Designing an antibody Fv against ribosomal RNA methyltransferase H

The target is ribosomal RNA large subunit methyltransferase H from Gammaproteobacteria, and the binder is an antibody Fv.

Target sequence: MNINLFYISNNKSNSDHENKLLSRLKSPIKVSLIRIPVKKKFKSKLEQIEHEAKLLRAKIDFSKPFFCFDRRGRKFSTNEFSQFLIKLNMEASLIIGGAFGLSESLKNESNEIISLSDMEFSHEVFRIMVLEQLYRASCVINNHPYQQIEE

Starting design: VH: QVQLVQSGGGVVQPRRSLRLSCAASGFTFSDYAMHWVRQAPGKGLEWVAVILASGSTTYYADSVKGRFTVSRDNSKNTLYLQMNSLRAEDTSVYYCARDGFLLEGKEIVNARLDTWGQGTLVTVSS VL: QPVLTQPPSASGSPGQRVTISCSGSSSNFGRNRVNWYQQLPGTAPKLLIYSDFLRPSGVPDRFSGSKSGTSASLAISGLQSEDEAVYYCAASDNSVGLPSVFGGGTKLTVL

Folding the sequences together gives this model.
């Protein structure tokens, strides 16, 4: 399955850890990181959130499912997230917001809002957490008899 | 275990009042918007009201606006529906339901009613 | 008031596939998601499908949903006698500020 992971950042480079995780995310879960840069300065938090949402809407394929991360979304354990992806089994987009989160209207348009933790993290750390959970889901598909139909 | 247990209801004369209660357990009640949905005998579902998690924001169907008041007590994990000036057309089974779509703000959002109470019958009859 | 249109009835034999349609308007079905509820006789409704096609925990994968334009569908494969129920589609209507508008319901009979 193909996962497009969108995130808001002006930093073009990935950490070594991110690149290592990405190199492992080819099959059965292929991940494409899609950076959305925001060069504009804003007078308010709301103006920034809405501008980021506009940029995201221009890139998201609304004919395919997409999911937003927010700490107040549906709580997922590692096993629950893995099973969610396995049952989904289709191309999808995952959206990580900027410094002030995602707009309410964009979250309302998503298929689900996902929470991996109630704690706050930096954007780089959170992106690594998402990639790790995608890698664990890939491992669950590949590494255990209960994920495979015996022939 | 997520659970909604309803109480109240019964037979009441037109123009009288009734209050329904819905007790929540198994989840953090104060995190969720709560809805009332009704079903007239032999009919389909009709959305009635919503109260957001904080209790400060409410919305109503036009059919009940000005007569019904939804409220909540987050310290008691309880949702209420105060029904005033009851009419024969208010005769229904009333369900409370939890909205599983957790959003901050004051916008109307698509309700995802992931947990329902057992329903309580209100009969408005002379 | 906005209306979601469903056929009043549907039927199928055990093991067959049945599809229940739901038609809306652009104010319901633009970017608004469709939910499906199952109401077994004498019981409260139960969330069956949300966000057009997602299944809550405990709903078997023989239930599936789809949406295209102003039309949505619930499909039930491997039909079983316990699937005999009324099925409601639901969506918001942002134009009038309603978080949920229900279809009229489809009574499914298992033959």
């Amino acid at each position: 399955m193909n996962i497009n992971l969108f995130y808001i950042s002006n930093n073009k480079s990935n950490s070594d850890h991110e690149n290592k995780l990405l190199s492992r995310l080819k099959s059965p879960i292929k991940v494409s990181l899609i950076r959305i840069p925001v060069k504009k300065k804003f007078k308010s938090k709301l103006e920034q959130i809405e501008h980021e949402a506009k940029l995201l809407r221009a890139k998201i394929d609304f004919s395919k499912p997409f999911f937003c991360f927010d700490r107040r979304g549906r709580k997922f354990s590692t096993n629950e997230f893995s099973q969610f992806l396995i049952k989904l089994n289709m191309e999808a987009s995952l959206i990580i917001g900027g410094a002030f989160g995602l707009s309410e209207s964009l979250k309302n348009e998503s298929n689900e809002i996902i929470s991996l933790s109630d704690m706050e993290f930096s954007h780089e750390v959170f992106r690594i957490m998402v990639l790790e959970q995608l890698y664990r889901a890939s491992c669950v598909i590949n590494n255990h008899p209960y994920q495979q139909i015996e022939e | 275990q997520v659970q909604l247990v309803q109480s109240g209801g019964g037979v009441v004369q037109p123009r009288r009042s009734l209050r329904l209660s819905c007790a929540a357990s198994g989840f953090t009640f104060s995190d969720y918007a709560m809805h009332w949905v009704r079903q007239a005998p032999g009919k389909g579902l009709e959305w009635v009201a919503v109260i957001l998690a904080s209790g400060s924001t409410t919305y109503y169907a036009d059919s009940v606006k000005g007569r019904f008041t939804v409220s909540r007590d987050n310290s008691k994990n309880t949702l209420y529906l105060q029904m005033n000036s009851l009419r024969a057309e208010d005769t229904s089974v009333y369900y409370c339901a939890r909205d599983g779509f957790l959003l901050e703000g004051k916008e109307i959002v698509n309700a995802r009613l992931d947990t329902w109470g057992q329903g309580t019958l209100v009969t408005v009859s002379s | 008031q906005p209306v979601l249109t469903q056929p009043p009835s549907a039927s199928g034999s055990p093991g067959q596939r049945v599809t229940i349609s739901c038609s809306g308007s652009s104010s319901n079905f633009g970017r608004n998601r469709v939910n499906w509820y199952q109401q077994l006789p004498g019981t409260a409704p139960k969330l069956l499908i949300y966000s057009d096609f997602l299944r809550p925990s405990g709903v078997p994968d023989r239930f599936s949903g789809s949406k295209s334009g102003t039309s949505a569908s619930l499909a039930i494969s491997g039909l079983q006698s316990e699937d005999e129920a009324v099925y409601y589609c639901a969506a918001s209507d942002n134009s009038v500020g309603l978080p949920s508008v229900f279809g009229g319901g489809t009574k499914l009979t298992v033959l």

Numbering runs sequentially along each chain, without an antibody scheme. The target site includes a helical stretch from Glu104 to Glu109, a loop at Ser110 and Asn111, and strand residues Glu112 and Ile113. Around them lie the basic Arg71 to Lys75 loop, Arg57, and nonpolar residues such as Phe62, Pro65, Phe84 and Leu88. All structures and effects here come from computation, not from experiment.

1. What happens if CDR-L2 takes the light-chain swaps Leu54Lys and Arg55Lys? Result: The pair is predicted to be strongly deleterious. In the starting design, Leu54 rests against target Asn111 and Arg55 grazes target Lys87; the candidate cannot be placed reliably. Putting a charge where a nonpolar side chain packs is a plausible cause, though neither swap is tested alone.

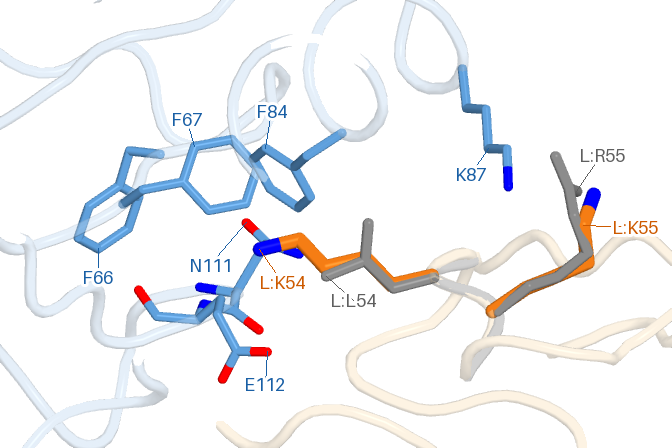
Light-chain Leu54Lys and Arg55Lys, overlaid on the earlier pose near target Phe84, Lys87 and Asn111, with old side chains gray, new ones orange and target residues blue. The close-ups each come from a single predicted structure, whose polar contacts are dashed; only those that persist from model to model count as bonds in the text.

2. How does CDR-H3 respond to heavy-chain Leu102Met and Glu107Ile? Result: The predicted effect is neutral. Leu102 skims target Arg72, Gly73 and Ile113, and methionine skims the first two. Position 107 trades faint contact with target Glu104 and Ser105 for faint contact with Asn108. Light-chain Arg31 loses its salt bridge to target Glu109 without evident net cost. The starting design stays.

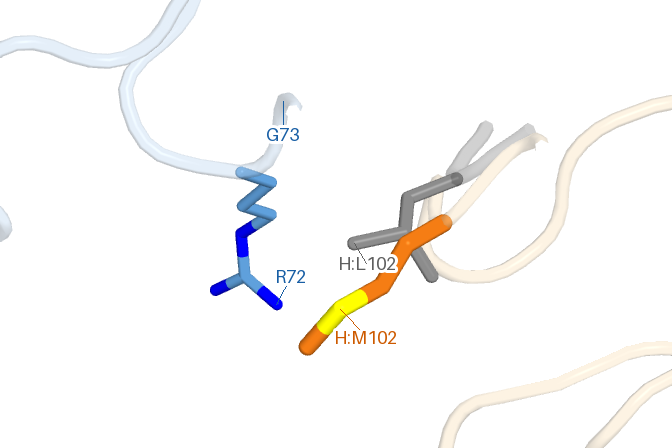
Heavy-chain Leu102Met beside target Arg72 and Gly73.

3. What about heavy-chain Glu107Val and Val109Thr, in the same loop? Result: This candidate is predicted to be beneficial and becomes the best design so far. Val107 has no stable target contact, while Thr109 lies against target Asn108 as valine did. Removing an acid near target Glu104 may ease repulsion, but the previous candidate also removes it without gain. Threonine adds a hydroxyl beside a polar amide, yet the contacts leave the improvement unexplained.

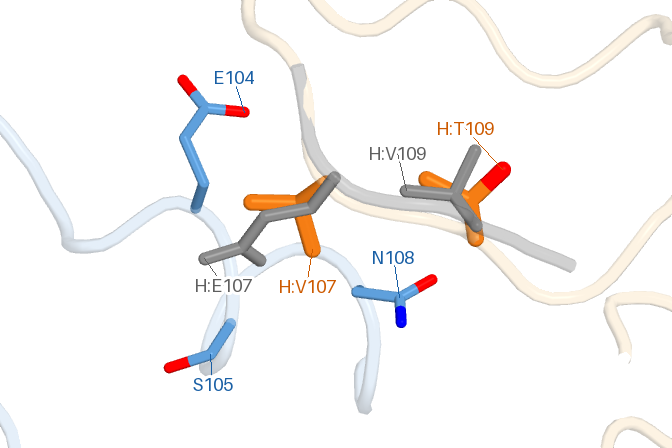
Heavy-chain Glu107Val and Val109Thr with target Glu104, Ser105 and Asn108.

4. What follows from heavy-chain Gly100Leu in CDR-H3 with light-chain Ser100Val in CDR-L3? Result: Together they are predicted to be strongly beneficial, and both are carried forward. Neither position holds a steady target contact before or after. Elsewhere, heavy-chain Phe101 gains packing on target Glu112, and heavy-chain Val107 on target Glu104 and Asn108. Heavy-chain Thr109 loses its packing on Asn108, and heavy-chain Arg112 its salt bridge to Glu112. The larger nonpolar side chains may help indirectly by reshaping CDR-H3.

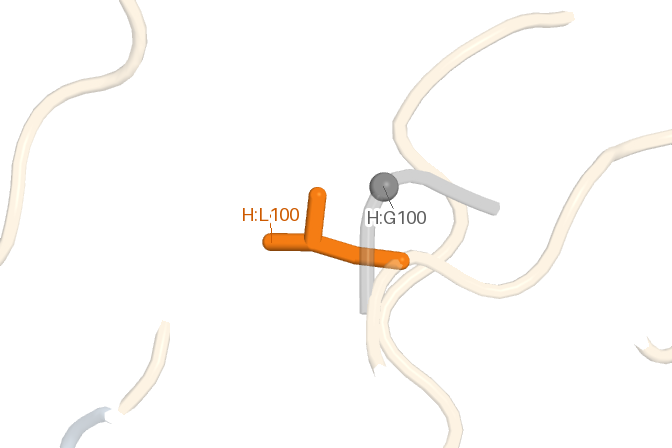
Heavy-chain Gly100Leu, with no target residue near enough to draw.

5. How do light-chain Ser51Thr and Asp52Glu fare in CDR-L2? Result: These conservative swaps are predicted to be strongly deleterious. Thr51 keeps serine's hydrogen bonds and packing with target Asn111, which position 52 only brushes in either form. Light-chain Arg31 regains its salt bridge to target Glu109, but heavy-chain Leu103 leaves target Lys107 and heavy-chain Arg112 loses a hydrogen bond to target Asn108. The added bulk may shift the Fv, although the local contacts do not explain so large a drop.

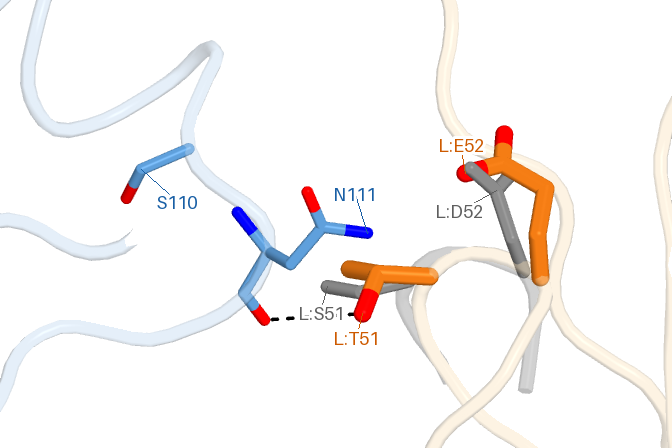
Light-chain Ser51Thr and Asp52Glu beside target Ser110 and Asn111.

6. Suppose heavy-chain Arg112Tyr in CDR-H3 joins light-chain Ser51Asp? Result: A strongly deleterious effect is predicted. In the best design so far, Arg112 hydrogen-bonds to target Asn108, including its backbone, and to the backbone of Ser110, while Ser51 bonds to target Asn111. No dependable pose emerges for the candidate. Tyrosine lacks arginine's multiple donors, and aspartate cannot donate as serine's hydroxyl does, so either could disrupt this network.

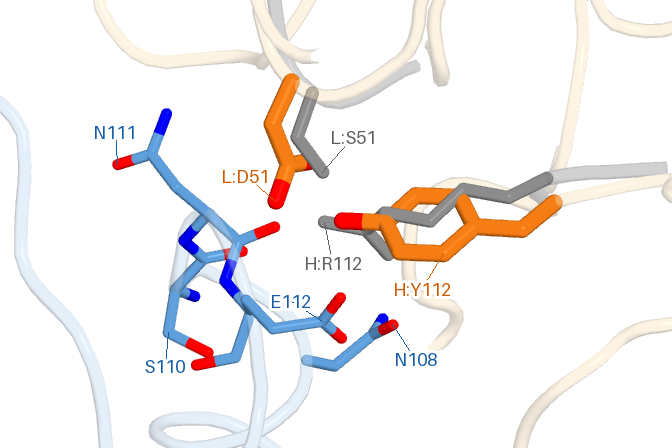
Heavy-chain Arg112Tyr and light-chain Ser51Asp, overlaid on the earlier pose near target Asn108, Ser110 and Asn111.

7. What do heavy-chain Phe101His and Glu104Lys do to CDR-H3? Result: They are predicted to be highly deleterious. Phe101 covers target Asn108, Glu112 and Ile113; histidine keeps only Asn108, adding a hydrogen bond there. Lys104 gives up the glutamate's salt bridge to target Arg72 and its backbone hydrogen bond to target Glu104. Despite some new contacts elsewhere, heavy-chain Leu103 also loses its packing on target Lys107 and Asn108. Reduced nonpolar cover and a positive charge facing arginine are both likely costs.

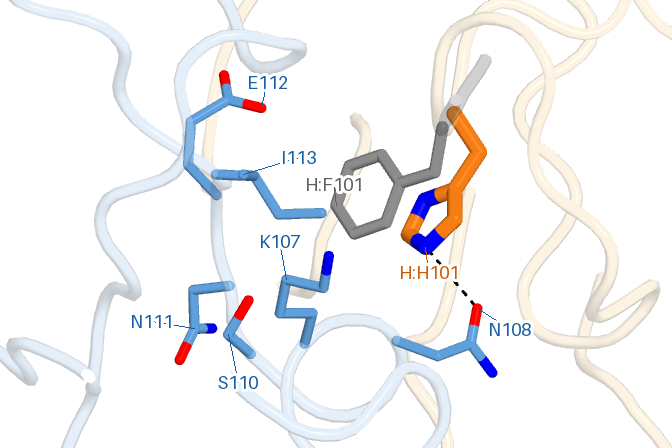
Heavy-chain Phe101His among target Asn108, Glu112 and Ile113.

8. How does the design take heavy-chain Leu102Phe with the light-chain framework swap Tyr50Trp? Result: The combination is predicted to be strongly deleterious. Beforehand, Leu102 lies against target Arg72, and Tyr50 both packs and hydrogen-bonds with target Glu112. Afterward the binding arrangement is too uncertain to read. Tryptophan drops the hydroxyl, and either larger side chain may crowd the interface.

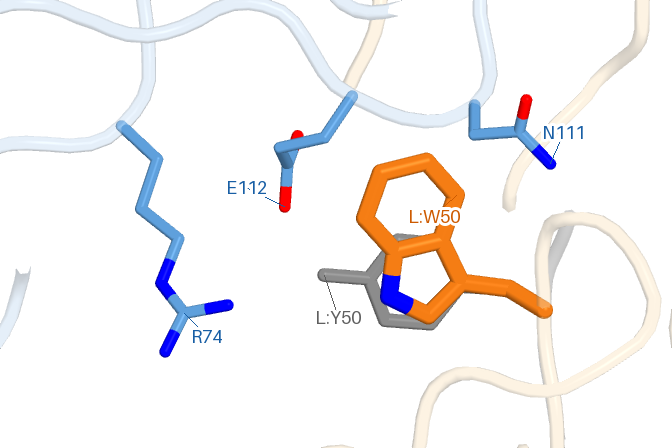
Light-chain Tyr50Trp, overlaid on the earlier pose near target Arg74, Asn111 and Glu112.

9. What comes of light-chain Phe53Ile and Leu54Val in CDR-L2? Result: The prediction is strongly deleterious. Phe53 spans target Pro65 and Leu88, whereas isoleucine reaches only Pro65. Leu54 now sits against target Phe84 and Asn111, but valine merely grazes Arg74, Asn111 and Glu112. Heavy-chain Phe101 and Val107 lose some packing too. The shorter, branched side chains probably underfill this largely nonpolar patch.

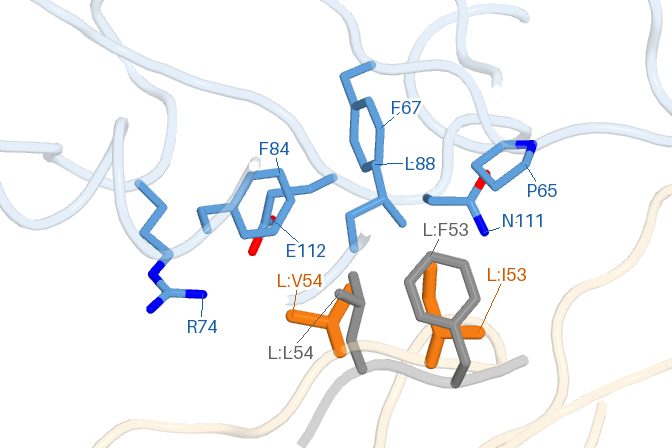
Light-chain Phe53Ile and Leu54Val with target Pro65, Phe84, Leu88 and Asn111.

10. And if heavy-chain Leu102Arg is paired with light-chain Phe53Leu? Result: This pair is predicted to be beneficial, giving a new best design so far. Arg102 still packs on target Arg72 and adds hydrogen bonds to the backbone of target Arg72 and Gly73. Backbone carbonyls suit arginine's donors, which may outweigh the like charge of nearby target Lys75. Leu53 keeps target Pro65 and loses Leu88, as isoleucine did. That hints that Leu54Val matters more in candidate 9, although Arg102 could be masking a cost here.

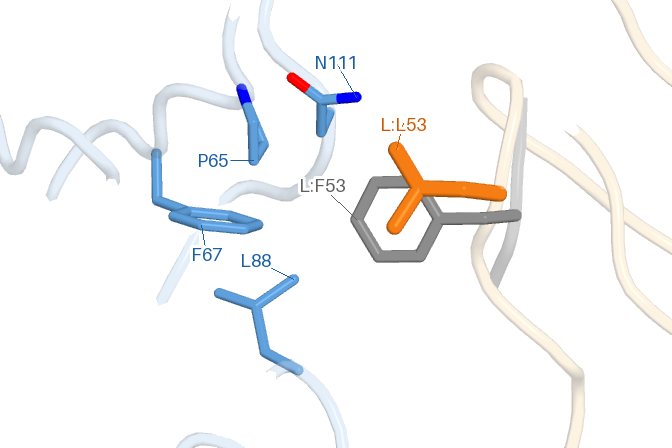
Light-chain Phe53Leu near target Pro65 and Leu88.

11. What is the effect of heavy-chain Asn110Leu in CDR-H3 with light-chain Arg31Lys in CDR-L1? Result: The swaps are predicted to be strongly deleterious. Asn110 hydrogen-bonds to the backbone of target Asn108, and Arg31 packs against target Arg57, Phe62 and Glu109 despite sharing Arg57's charge. Neither replacement keeps a steady contact, and heavy-chain Phe101 also loses packing. Leucine has no side-chain donor, while lysine may miss arginine's broad, flat tip.

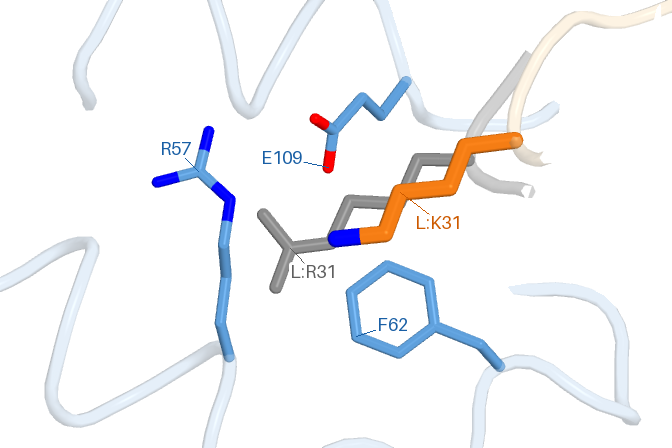
Light-chain Arg31Lys with target Arg57, Phe62 and Glu109.

12. Where do heavy-chain Thr109Ile and the CDR-L1 swap light-chain Arg33Ser lead? Result: Their predicted effect is severely deleterious. Thr109 by now hydrogen-bonds to target Asn108, and Arg33 to target Asn111 and the backbone of Glu109. The candidate has no reliable placement. Isoleucine removes a hydroxyl, and serine is probably too short to replace arginine. Since the similarly nonpolar valine is tolerated at 109 in the starting design, Arg33Ser may be the greater cost.

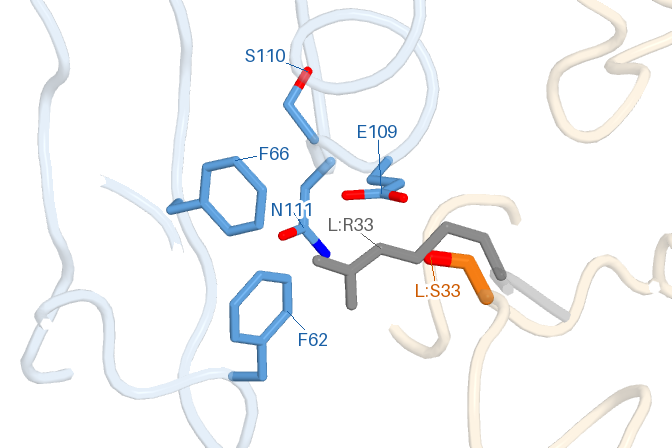
Light-chain Arg33Ser, overlaid on the earlier pose near target Glu109 and Asn111.

13. How does light-chain Arg31Lys behave alongside light-chain Tyr50Asn? Result: This candidate is predicted to be strongly deleterious. Arg31 otherwise lies across target Arg57, Phe62 and Glu109, and Tyr50 engages target Glu112, but no trustworthy pose shows what replaces those contacts. Asparagine can hydrogen-bond, yet lacks tyrosine's reach and ring. Both Arg31Lys candidates do poorly, though each carries a second swap.

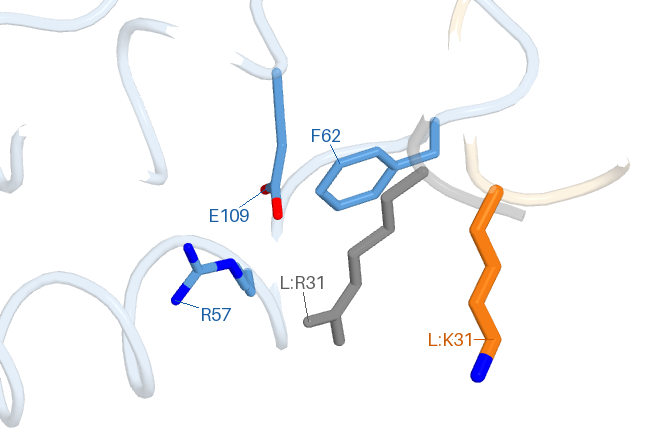
Light-chain Arg31Lys, overlaid on the earlier pose near target Arg57, Phe62 and Glu109.

14. What if heavy-chain Glu104Asn accompanies light-chain Tyr50Ala? Result: A large deleterious effect is predicted. Asn104 only brushes target Arg72, where glutamate forms a salt bridge, and Ala50 loses tyrosine's hold on target Glu112. Heavy-chain Asp31 and Arg102 lose contacts with Arg72 too, and new packing elsewhere does not compensate. As in candidate 7, removing the acid at 104 seems to weaken the grip on this basic loop.

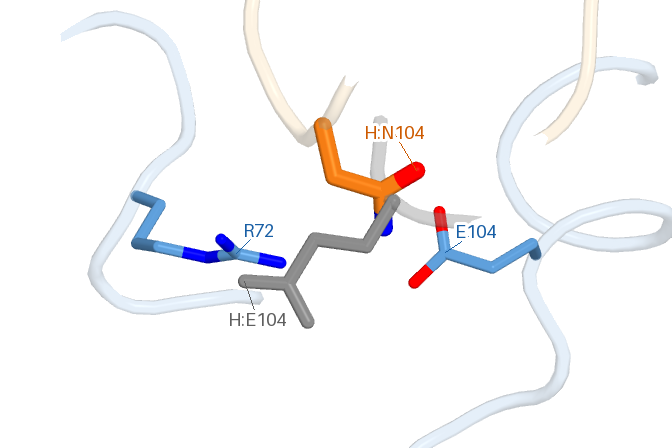
Heavy-chain Glu104Asn with target Arg72 and Glu104.

15. What results from heavy-chain Asp31Thr in CDR-H1 with heavy-chain Asn110Asp? Result: These are predicted to be strongly deleterious. Thr31 loses aspartate's salt bridge to target Arg72, and Asp110 loses asparagine's hydrogen bond to the backbone of target Asn108. Heavy-chain Phe101 and Arg102 shed contacts as well. Aspartate, like leucine earlier, offers no side-chain donor, suggesting that position 110 needs one.

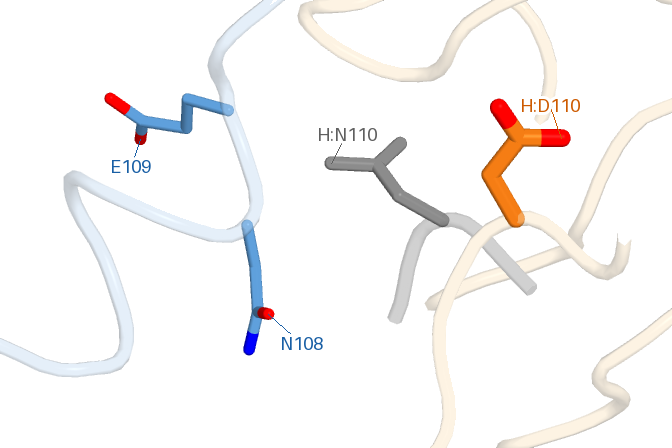
Heavy-chain Asn110Asp beside target Asn108 and Glu109.

The overall best is candidate 10, which has a confidently modelled interface and is predicted to be far better than the start. It carries heavy-chain Gly100Leu, Leu102Arg, Glu107Val and Val109Thr, with light-chain Phe53Leu and Ser100Val.

Final design: VH: QVQLVQSGGGVVQPRRSLRLSCAASGFTFSDYAMHWVRQAPGKGLEWVAVILASGSTTYYADSVKGRFTVSRDNSKNTLYLQMNSLRAEDTSVYYCARDLFRLEGKVITNARLDTWGQGTLVTVSS VL: QPVLTQPPSASGSPGQRVTISCSGSSSNFGRNRVNWYQQLPGTAPKLLIYSDLLRPSGVPDRFSGSKSGTSASLAISGLQSEDEAVYYCAASDNSVGLPVVFGGGTKLTVL

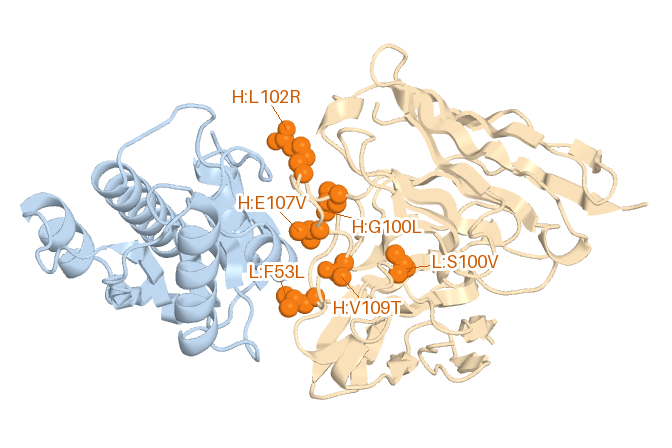
The final complex, with the target pale blue, the binder pale orange and side chains that differ from the start as orange spheres.

What does this target want from a binder? Every swap comes paired, so individual preferences are inferences. The predictions favor hydrogen-bonding side chains along target Asn108 to Glu112: heavy-chain Thr109, Asn110 and Arg112, and light-chain Arg33, Tyr50 and a small Ser51. At target Arg72, they favor acids at heavy-chain 31 and 104, with heavy-chain Arg102 bonding to the loop's backbone.

Packing comes from heavy-chain Phe101, Leu103 and Val107 along the target's helix and strand, light-chain Arg31 over target Phe62, and light-chain leucines at 53 and 54 against target Pro65 and Phe84. The predictions also favor larger nonpolar residues at position 100 of both chains, away from direct contact. They argue against removing the acids facing Arg72, stripping hydrogen-bond donors, replacing light-chain Tyr50, or shortening or charging light-chain Leu54, and they caution against assuming that a conservative swap is harmless.